The target is a winged helix-turn-helix transcriptional regulator from Actinomycetes.

Target sequence: MALPRTYESQNCSIARSLEVVGDRWTLLVIRSAFEGVRRFDDFQDVLGVARNVLTDRLNRLCDEGIMRRVPYQVRPERHEYRLTRKGVELWPAMMTLLMWGDRHYAPEGAPGDRRPSGL

Starting nanobody, numbered sequentially along the chain: QVQLVESGGGLVQAGGSLRLSCAASGSISSALLMGWYRQAPGKQREVVATSFLGGLKLYADSVKGRFTISRDNDKNTVDLQMNNLKPEDTADYYCRAYEFPTEDYLEQYWGQGTQVTVSS

This is the structural model for those sequences.
């Protein structure tokens, strides 16, 4: 018997947010967009995620109005993915999650400590 | 077209203070986020302090209690008051802004940077 795959029984805004951004890789796609990544192949290179998974995540983010496809070439047609105002409003949540992760899970004393840069 | 211009950097002794200022040419009254980043030699650029529209401010742990970001929407400026400076604060400091000049999608802007050197 499988557990429910949605948080429908959880009447709260955190649960509703997780329905949008709670899938694996989704927040890292958003992070990469804040770092200036805009093109499909560049997202794939940075994240190392399977092409079909990345497609699903970008489509969902566009459907939710967090990102928007912007054409940059006509022949053949090519798009970039750009953050919208709704998407940028996630910045404080992303930054506090990063700071919490750094505080509790980052290796102590590593040379050239790599924050997720560009955020 | 928006340009961000930093000022206020320089050489200061440890324990001293500096105030950085960033002024935008053009309209950024719709900016959702303005902030300060820094890059020390041989290091990656890191966030120092940010001011999000609505009053939320976030500081790197290394500067909390010493640095204060303030934003003046009427003047389109963001300032960073840096107190009790330490040699590890030595870096190039960059202003950054996110805004929607057309409401279609995000634009990001960076200033040219201002050098801060803290001598021991």
């Amino acid at each position: 018997m499988a557990l429910p795959r949605t948080y429908e029984s959880q009447n709260c805004s955190i649960a509703r947010s997780l329905e949008v951004v709670g899938d694996r890789w989704t927040l890292l796609v958003i992070r990469s967009a804040f770092e200036g990544v805009r093109r499909f192949d560049d997202f794939q290179d940075v994240l190392g995620v399977a092409r079909n998974v990345l497609t699903d995540r970008l489509n969902r983010l566009c459907d939710e109005g967090i990102m928007r496809r912007v054409p940059y070439q006509v022949r053949p047609e090519r798009h970039e993915y750009r953050l919208t105002r709704k998407g940028v409003e996630l910045w404080p949540a992303m930054m506090t999650l990063l700071m919490w992760g750094d505080r509790h899970y980052a290796p102590e004393g590593a040379p050239g400590d790599r924050r997720p840069s560009g955020l | 077209q928006v340009q961000l211009v930093e000022s206020g950097g320089g050489l200061v002794q440890a324990g001293g203070s500096l105030r950085l200022s960033c002024a935008a040419s053009g309209s950024i009254s719709s900016a959702l986020l303005m902030g300060w980043y820094r890059q020390a030699p041989g290091k990656q650029r890191e966030v120092v302090a940010t001011s999000f529209l609505g009053g939320l401010k976030l500081y790197a742990d290394s500067v909390k209690g010493r640095f204060t970001i303030s934003r003046d929407n009427d003047k389109n400026t963001v300032d960073l008051q840096m107190n009790n400076l330490k040699p590890e604060d030595t870096a190039d400091y960059y202003c950054r802004a996110y805004e929607f000049p057309t409401e279609d999608y995000l634009e990001q802007y960076w200033g040219q940077g201002t050098q801060v050197t803290v001598s021991s």

Every structure and binding outcome here comes from prediction, and nothing has been measured.

Step 1. What is the verdict on glycine in place of Asp104 and valine in place of Leu106, both in the binder's CDR3?

Result: Predicted to be neutral. The starting design cannot be placed reliably on the target. In the variant, Val106 forms a backbone-to-backbone hydrogen bond with target Leu83 and rests against Thr84 and Val88, while Gly104 grazes target Arg68 and Thr84. These contacts bring no advantage, so the starting design remains the current lead.

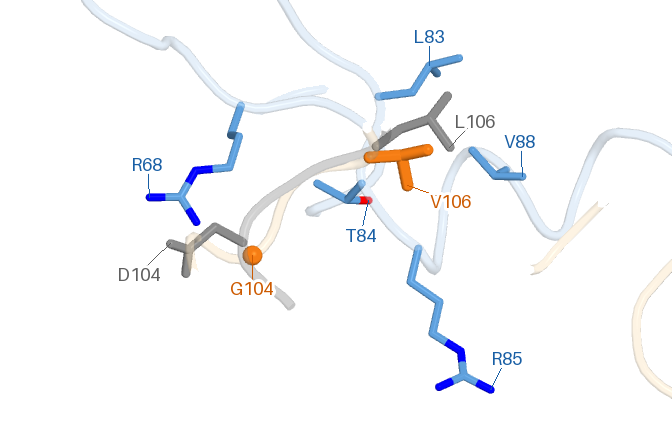
Valine in place of Leu106 and glycine in place of Asp104, with old side chains gray, new ones orange, and target Arg68, Leu83, Thr84, Arg85 and Val88 blue. In every panel, a dashed line is a polar contact in that particular model; the description keeps to bonds found in a majority of the models.

Step 2. Is binding gained or reduced with isoleucine in place of Ser30 in CDR1 and histidine in place of Gln108 in CDR3?

Result: Reduced, by prediction. Neither design settles into a dependable pose, so contacts cannot explain the decline or assign it to either swap. Both are dropped.

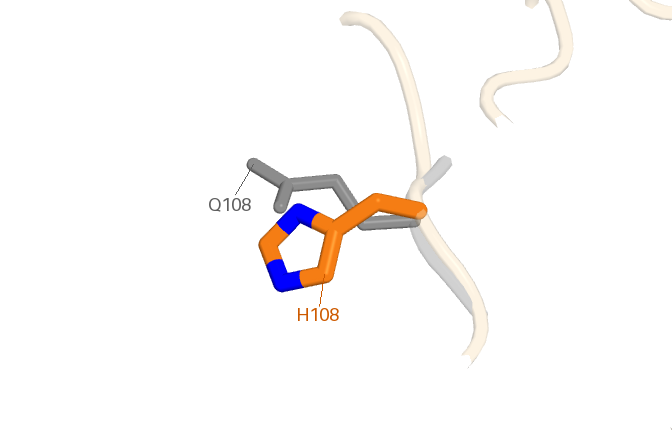
Histidine in place of Gln108, with the old binder laid onto the new pose and no target residue close enough to draw.

Step 3. Would you keep or drop the variant with asparagine in place of Ser30?

Result: Either way; predicted binding doesn't shift. One small polar CDR1 side chain replaces another, and the pose remains uncertain. The current lead stays.

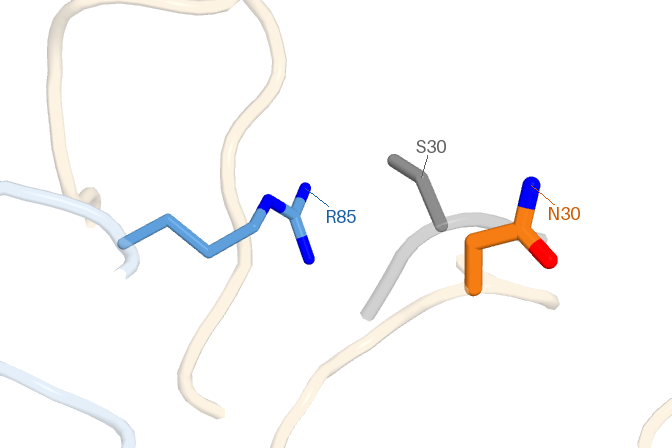
Asparagine in place of Ser30, shown with target Arg85.

Step 4. Are valine in place of Leu32 in CDR1, with isoleucine in place of Glu99 and glutamate in place of Phe100 in CDR3, an upgrade over the current lead?

Result: Yes, a predicted upgrade. A credible pose emerges, with the compact, nonpolar Val32 against Arg85 and Val88 on a target helix. Ile99 and Glu100 make no lasting target contact, though they may influence the shape of CDR3. No swap can be credited alone, and all three enter the new lead.

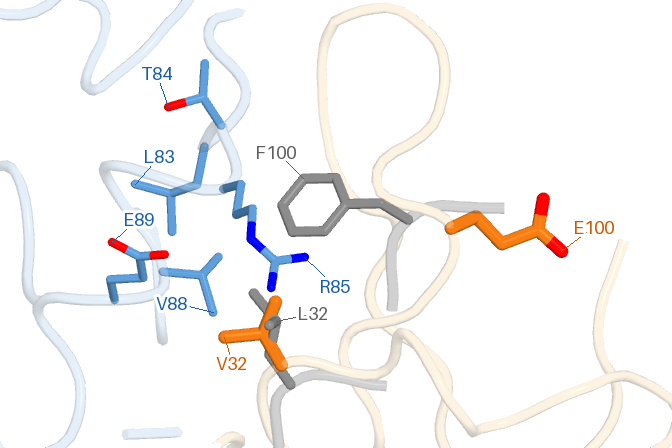
Valine in place of Leu32 and glutamate in place of Phe100, shown with target Leu83, Thr84, Arg85, Val88 and Glu89.

Step 5. After putting asparagine in place of Ser30 and, in CDR2, threonine in place of Phe52, how well is the binder predicted to bind?

Result: Probably about as well as before. Phe52 lies against target Glu89 and Pro92, whereas the smaller threonine reaches only Pro92. Position 30 loses its faint touch on target Arg85, and binder Tyr105 leaves target Arg68. These losses may be offset as binder Leu33 gains target Val88 and binder Lys64 parts from the like-charged target Arg103. Neither swap is kept.

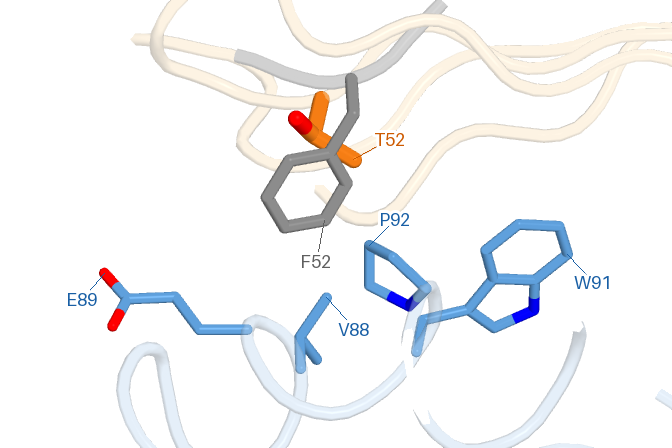
Threonine in place of Phe52, shown with target Val88, Glu89, Trp91 and Pro92.

Step 6. What is the verdict on leucine in place of Tyr98 in CDR3?

Result: Neutral in the prediction. Tyrosine spans target Phe34 and Val88, while leucine holds only Phe34, and binder Tyr105 again loses target Arg68. An aromatic ring seems dispensable here, perhaps because leucine still offers Phe34 a hydrophobic partner. Tyr98 stays.

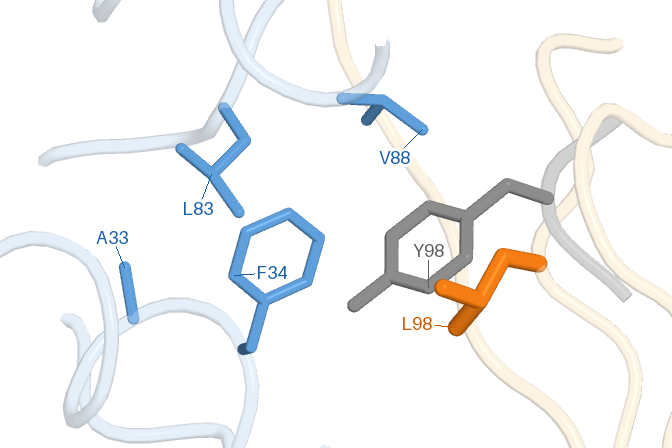
Leucine in place of Tyr98, shown with target Ala33, Phe34, Leu83 and Val88.

Step 7. Is binding gained or reduced with isoleucine in place of Leu33 in CDR1 and aspartate in place of Glu107 in CDR3?

Result: Neither; predicted binding is unchanged. Isoleucine preserves leucine's contact with target Trp91 and adds Val88, and aspartate preserves the salt bridge to target Arg82. Binder Lys64 also moves away from target Arg103. Both swaps conserve their chemistry, which may be why little changes. The current lead stands.

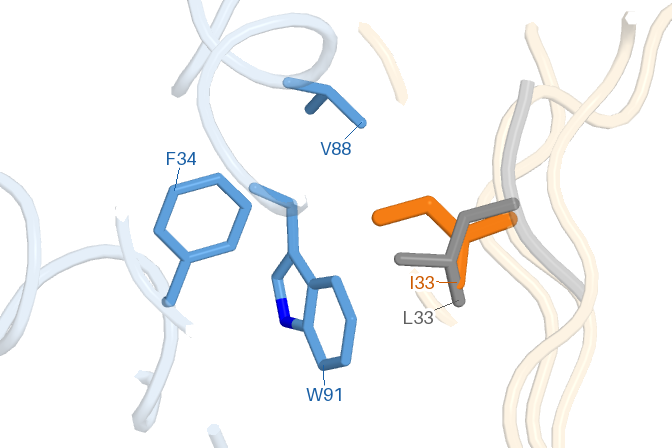
Isoleucine in place of Leu33, shown with target Phe34, Val88 and Trp91.

Step 8. Would you keep or drop the CDR3 variant with glutamate in place of Asp104 and aspartate in place of Tyr105?

Result: Either way; modelled binding holds level. The salt bridge to target Arg68 passes from Asp104 to the new Asp105, and Glu104 makes a backbone hydrogen bond to that arginine. Gone are tyrosine's packing against target Arg68, Val70 and Arg82, and binder Leu106's backbone bond to target Leu83 and contact with Arg85. The new polar contacts may compensate. The swaps are set aside.

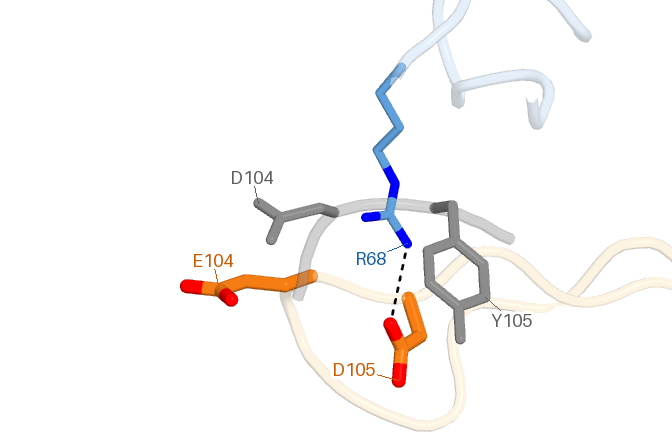
Aspartate in place of Tyr105 and glutamate in place of Asp104, shown with target Arg68, the old binder laid onto the new pose.

Step 9. Are arginine in place of Thr50 and glycine in place of Leu56, both in CDR2, an upgrade over the current lead?

Result: No, a large predicted downgrade. Thr50 sits against target Trp91 and Leu56 against Pro92, but the variant has no trustworthy pose. A long, charged arginine probably fits this nonpolar helix face poorly, and glycine leaves no side chain to cover the proline. Either could be responsible, and both are dropped.

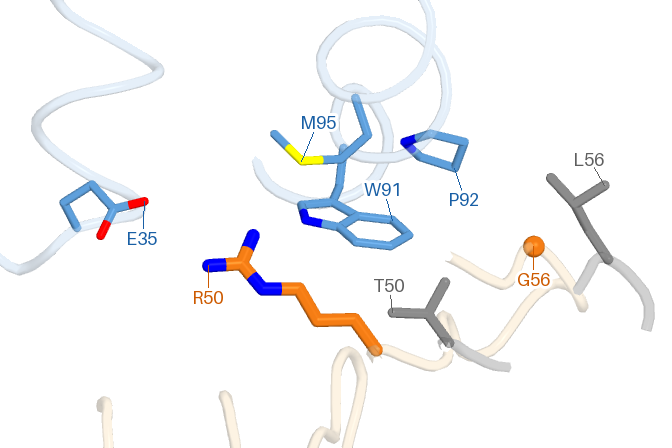
Arginine in place of Thr50 and glycine in place of Leu56, shown with target Glu35, Trp91, Pro92 and Met95.

Step 10. After putting only aspartate in place of Glu107, how well is the binder predicted to bind?

Result: Probably about as well as before. Both acids form a salt bridge with Arg82 on a target strand, suggesting that the flexible arginine accommodates either length. Glu107 stays in the current lead.

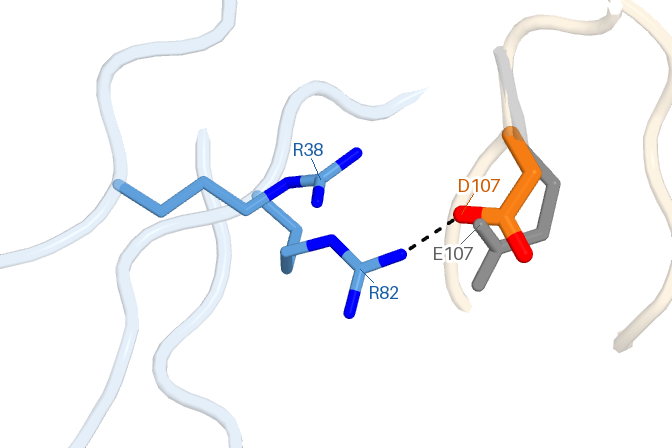
Aspartate in place of Glu107, shown with target Arg38 and Arg82.

Step 11. What is the verdict on tyrosine in place of Phe52 and tryptophan in place of Tyr98?

Result: Computed to be neutral. Tyr52 retains contact with target Glu89 and Pro92 and adds a hydrogen bond to the Glu89 backbone. Trp98 covers target Phe34 and Val88, just as tyrosine does. Both sites appear to have room for more bulk without rewarding it, and neither swap is kept.

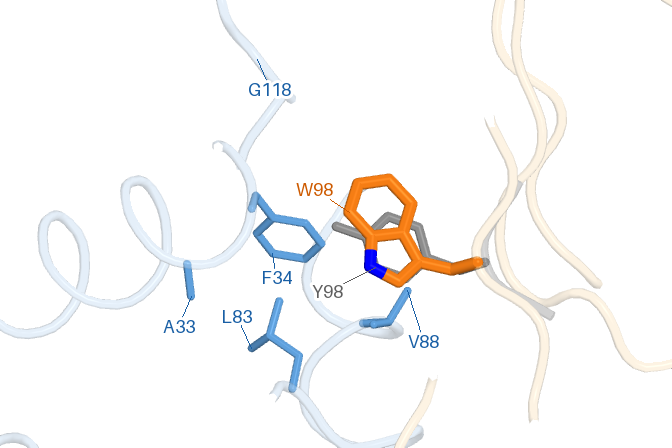
Tryptophan in place of Tyr98, shown with target Ala33, Phe34, Leu83, Val88 and Gly118.

Step 12. Is binding gained or reduced with threonine in place of Phe52 and valine in place of Leu106?

Result: Gained, by prediction. Val106 retains the backbone bond to target Leu83 and the contacts with Thr84 and Arg85, and adds Val88. Its branched side chain may suit an extended backbone. Thr52 keeps target Pro92 but gives up Glu89. As in step 5, binder Lys64 leaves target Arg103 and binder Tyr105 leaves target Arg68. Each swap has appeared in a neutral pair, so the benefit may depend on context. Both join the lead.

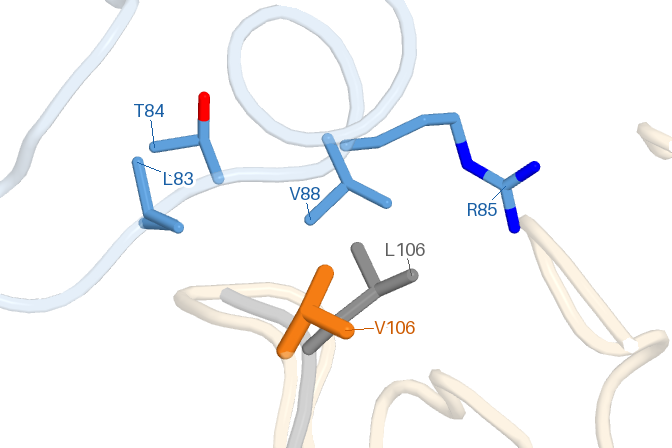
Valine in place of Leu106, shown with target Leu83, Thr84, Arg85 and Val88.

Step 13. Would you keep or drop the variant with methionine in place of Leu56?

Result: Either way; expected binding doesn't move. Methionine leans on target Pro92 as leucine does, so this CDR2 site seems to accept either hydrophobic shape. Leu56 remains.

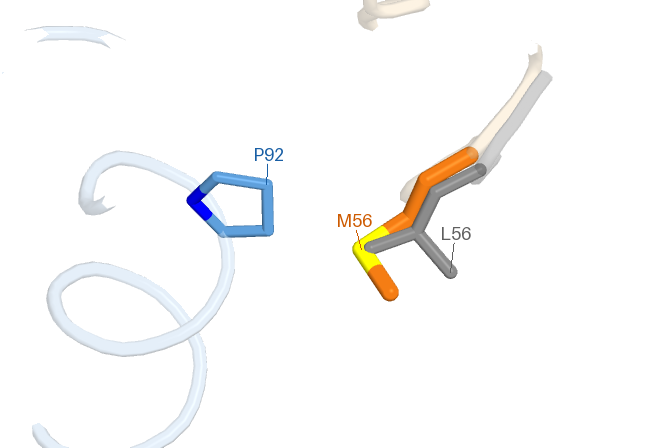
Methionine in place of Leu56, shown with target Pro92.

Step 14. Are arginine in place of Leu33, leucine in place of Arg96 in CDR3 and glutamate in place of Asp104 an upgrade over the current lead?

Result: No, a steep predicted downgrade. The pose becomes unreliable. In the current lead, Leu33 meets target Trp91, Arg96 hydrogen-bonds to the backbone of target Gly118, and Asp104 forms a salt bridge with target Arg68. Putting a charge into a hydrophobic patch and removing a hydrogen-bond donor are plausible causes. Glu104, tolerated in step 8, is less suspect. All three are discarded.

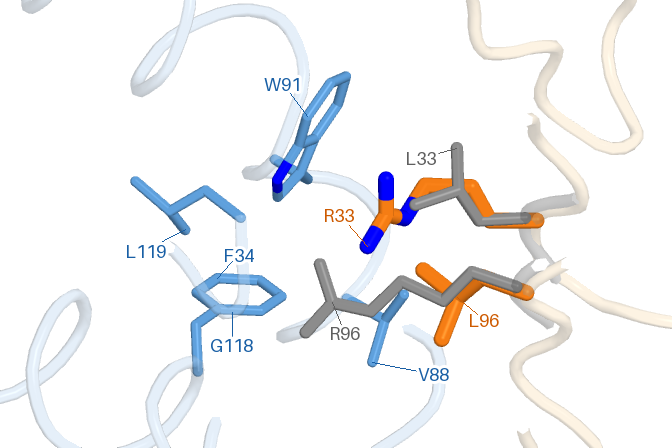
Arginine in place of Leu33 and leucine in place of Arg96, shown with target Phe34, Val88, Trp91, Gly118 and Leu119.

Step 15. After putting aspartate in place of Tyr59 in CDR2, asparagine in place of Arg96 and glycine in place of Tyr105, how well is the binder predicted to bind?

Result: Probably less well than before. Position 59 only brushes target Met99 either way. The shorter Asn96 loses the bond to target Gly118, and binder Tyr37 loses its bond to the target Leu119 backbone. Gly105 merely skims target Arg82 and Leu83, where tyrosine covers Val70 and Arg82. New contacts from binder Asp104 to target Val70 and binder Val106 to target Leu83 apparently cannot compensate. The current lead stays.

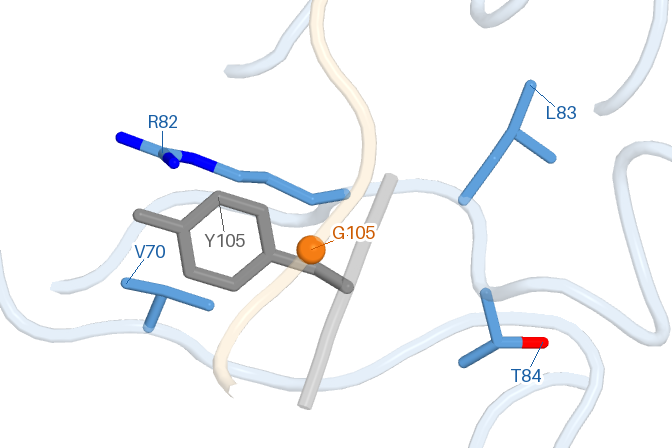
Glycine in place of Tyr105, shown with target Val70, Arg82, Leu83 and Thr84.

Step 16. What is the verdict on glycine in place of Val32 and phenylalanine in place of Arg96?

Result: Predicted to be detrimental. Glycine trades valine's packing against target Arg85 and Val88 for a glancing touch on Val88. Phe96 meets target Trp91, but its ring cannot donate the bond to Gly118, and binder Tyr37 again releases target Leu119. Binder Ser30 and Thr50 gain hydrogen bonds to target Arg85 and Trp91 respectively, and binder Val106 reaches target Leu83, yet the losses seem to weigh more. Both swaps are dropped.

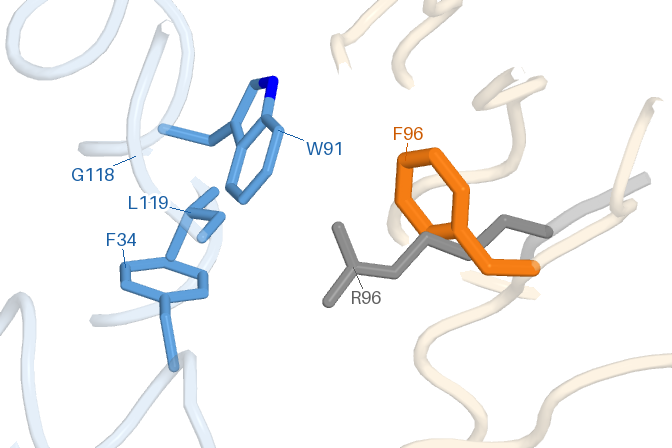
Phenylalanine in place of Arg96, shown with target Phe34, Trp91, Gly118 and Leu119.

Step 17. Is binding gained or reduced with arginine in place of Glu103 in the binder's CDR3?

Result: Gained, in the prediction. Neither side chain holds a persistent target contact, so the effect is probably indirect. Reversing the charge may reshape the loop, since binder Gln108 now hydrogen-bonds to the target Ala33 backbone, and binder Thr50 to target Trp91. This variant becomes the current lead.

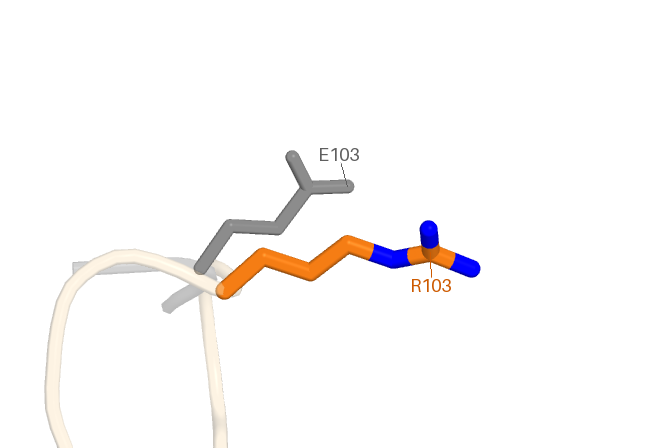
Arginine in place of Glu103, with no target residue close enough to draw.

Step 18. Would you keep or drop the CDR3 variant with threonine in place of Pro101 and aspartate in place of Glu107?

Result: Keep it; predicted binding improves. Asp107 maintains the salt bridge to target Arg82, and position 101 makes no stable target contact before or after. Binder Arg103 gains a backbone hydrogen bond to target Arg68, while binder Asp104 stops pressing against it. Asp107 alone was neutral in an earlier lead, so removing the rigid proline may let the loop settle, though that swap is never tested alone. Both are kept.

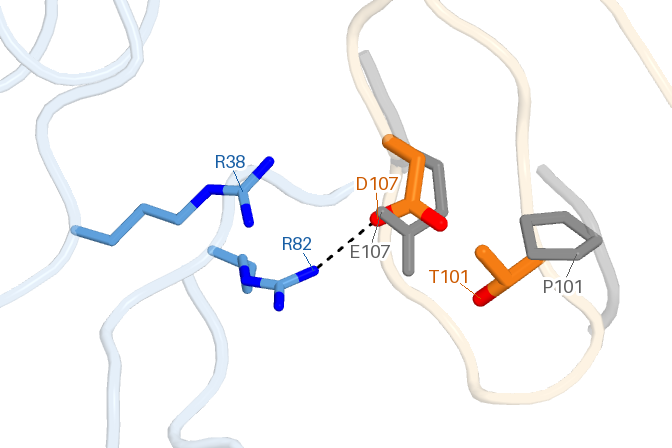
Aspartate in place of Glu107 and threonine in place of Pro101, shown with target Arg38 and Arg82.

The best design carries Val32, Thr52, Ile99, Glu100, Thr101, Arg103, Val106 and Asp107. It has a confidently modelled interface and is predicted to bind far better than the start.

Its sequence: QVQLVESGGGLVQAGGSLRLSCAASGSISSAVLMGWYRQAPGKQREVVATSTLGGLKLYADSVKGRFTISRDNDKNTVDLQMNNLKPEDTADYYCRAYIETTRDYVDQYWGQGTQVTVSS

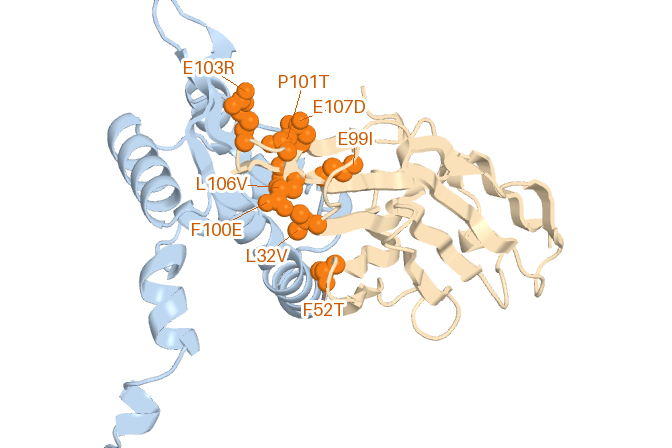
The whole final complex, with the target pale blue, the binder pale orange and side chains that differ from the start as orange spheres.

Against the target helix bearing Val88, Trp91, Pro92 and Met95, the predictions favor compact, uncharged side chains: binder Val32, Leu33, Val47, Thr50, Thr52, Leu56 and Leu58. Position 98 suits a hydrophobic partner for target Phe34, and position 106 suits valine, with its backbone paired to target Leu83. Tyr105 covers target Arg68, Val70 and Arg82, although aspartate is tolerated there alongside Glu104.

Around this core, the favored design sets acids against arginines, pairing binder Asp61, Glu100 and Asp107 with target Arg103, Arg85 and Arg82 respectively. Binder Arg96, Tyr98 and Gln108 hydrogen-bond to the target backbone at Phe34 or Ala33, and CDR3 positions with little direct contact also seem to matter.

The predictions argue against replacing Arg96, putting arginine at 33 or 50, and cutting 32, 56 or 105 down to glycine, though each warning rests on swaps made in combination.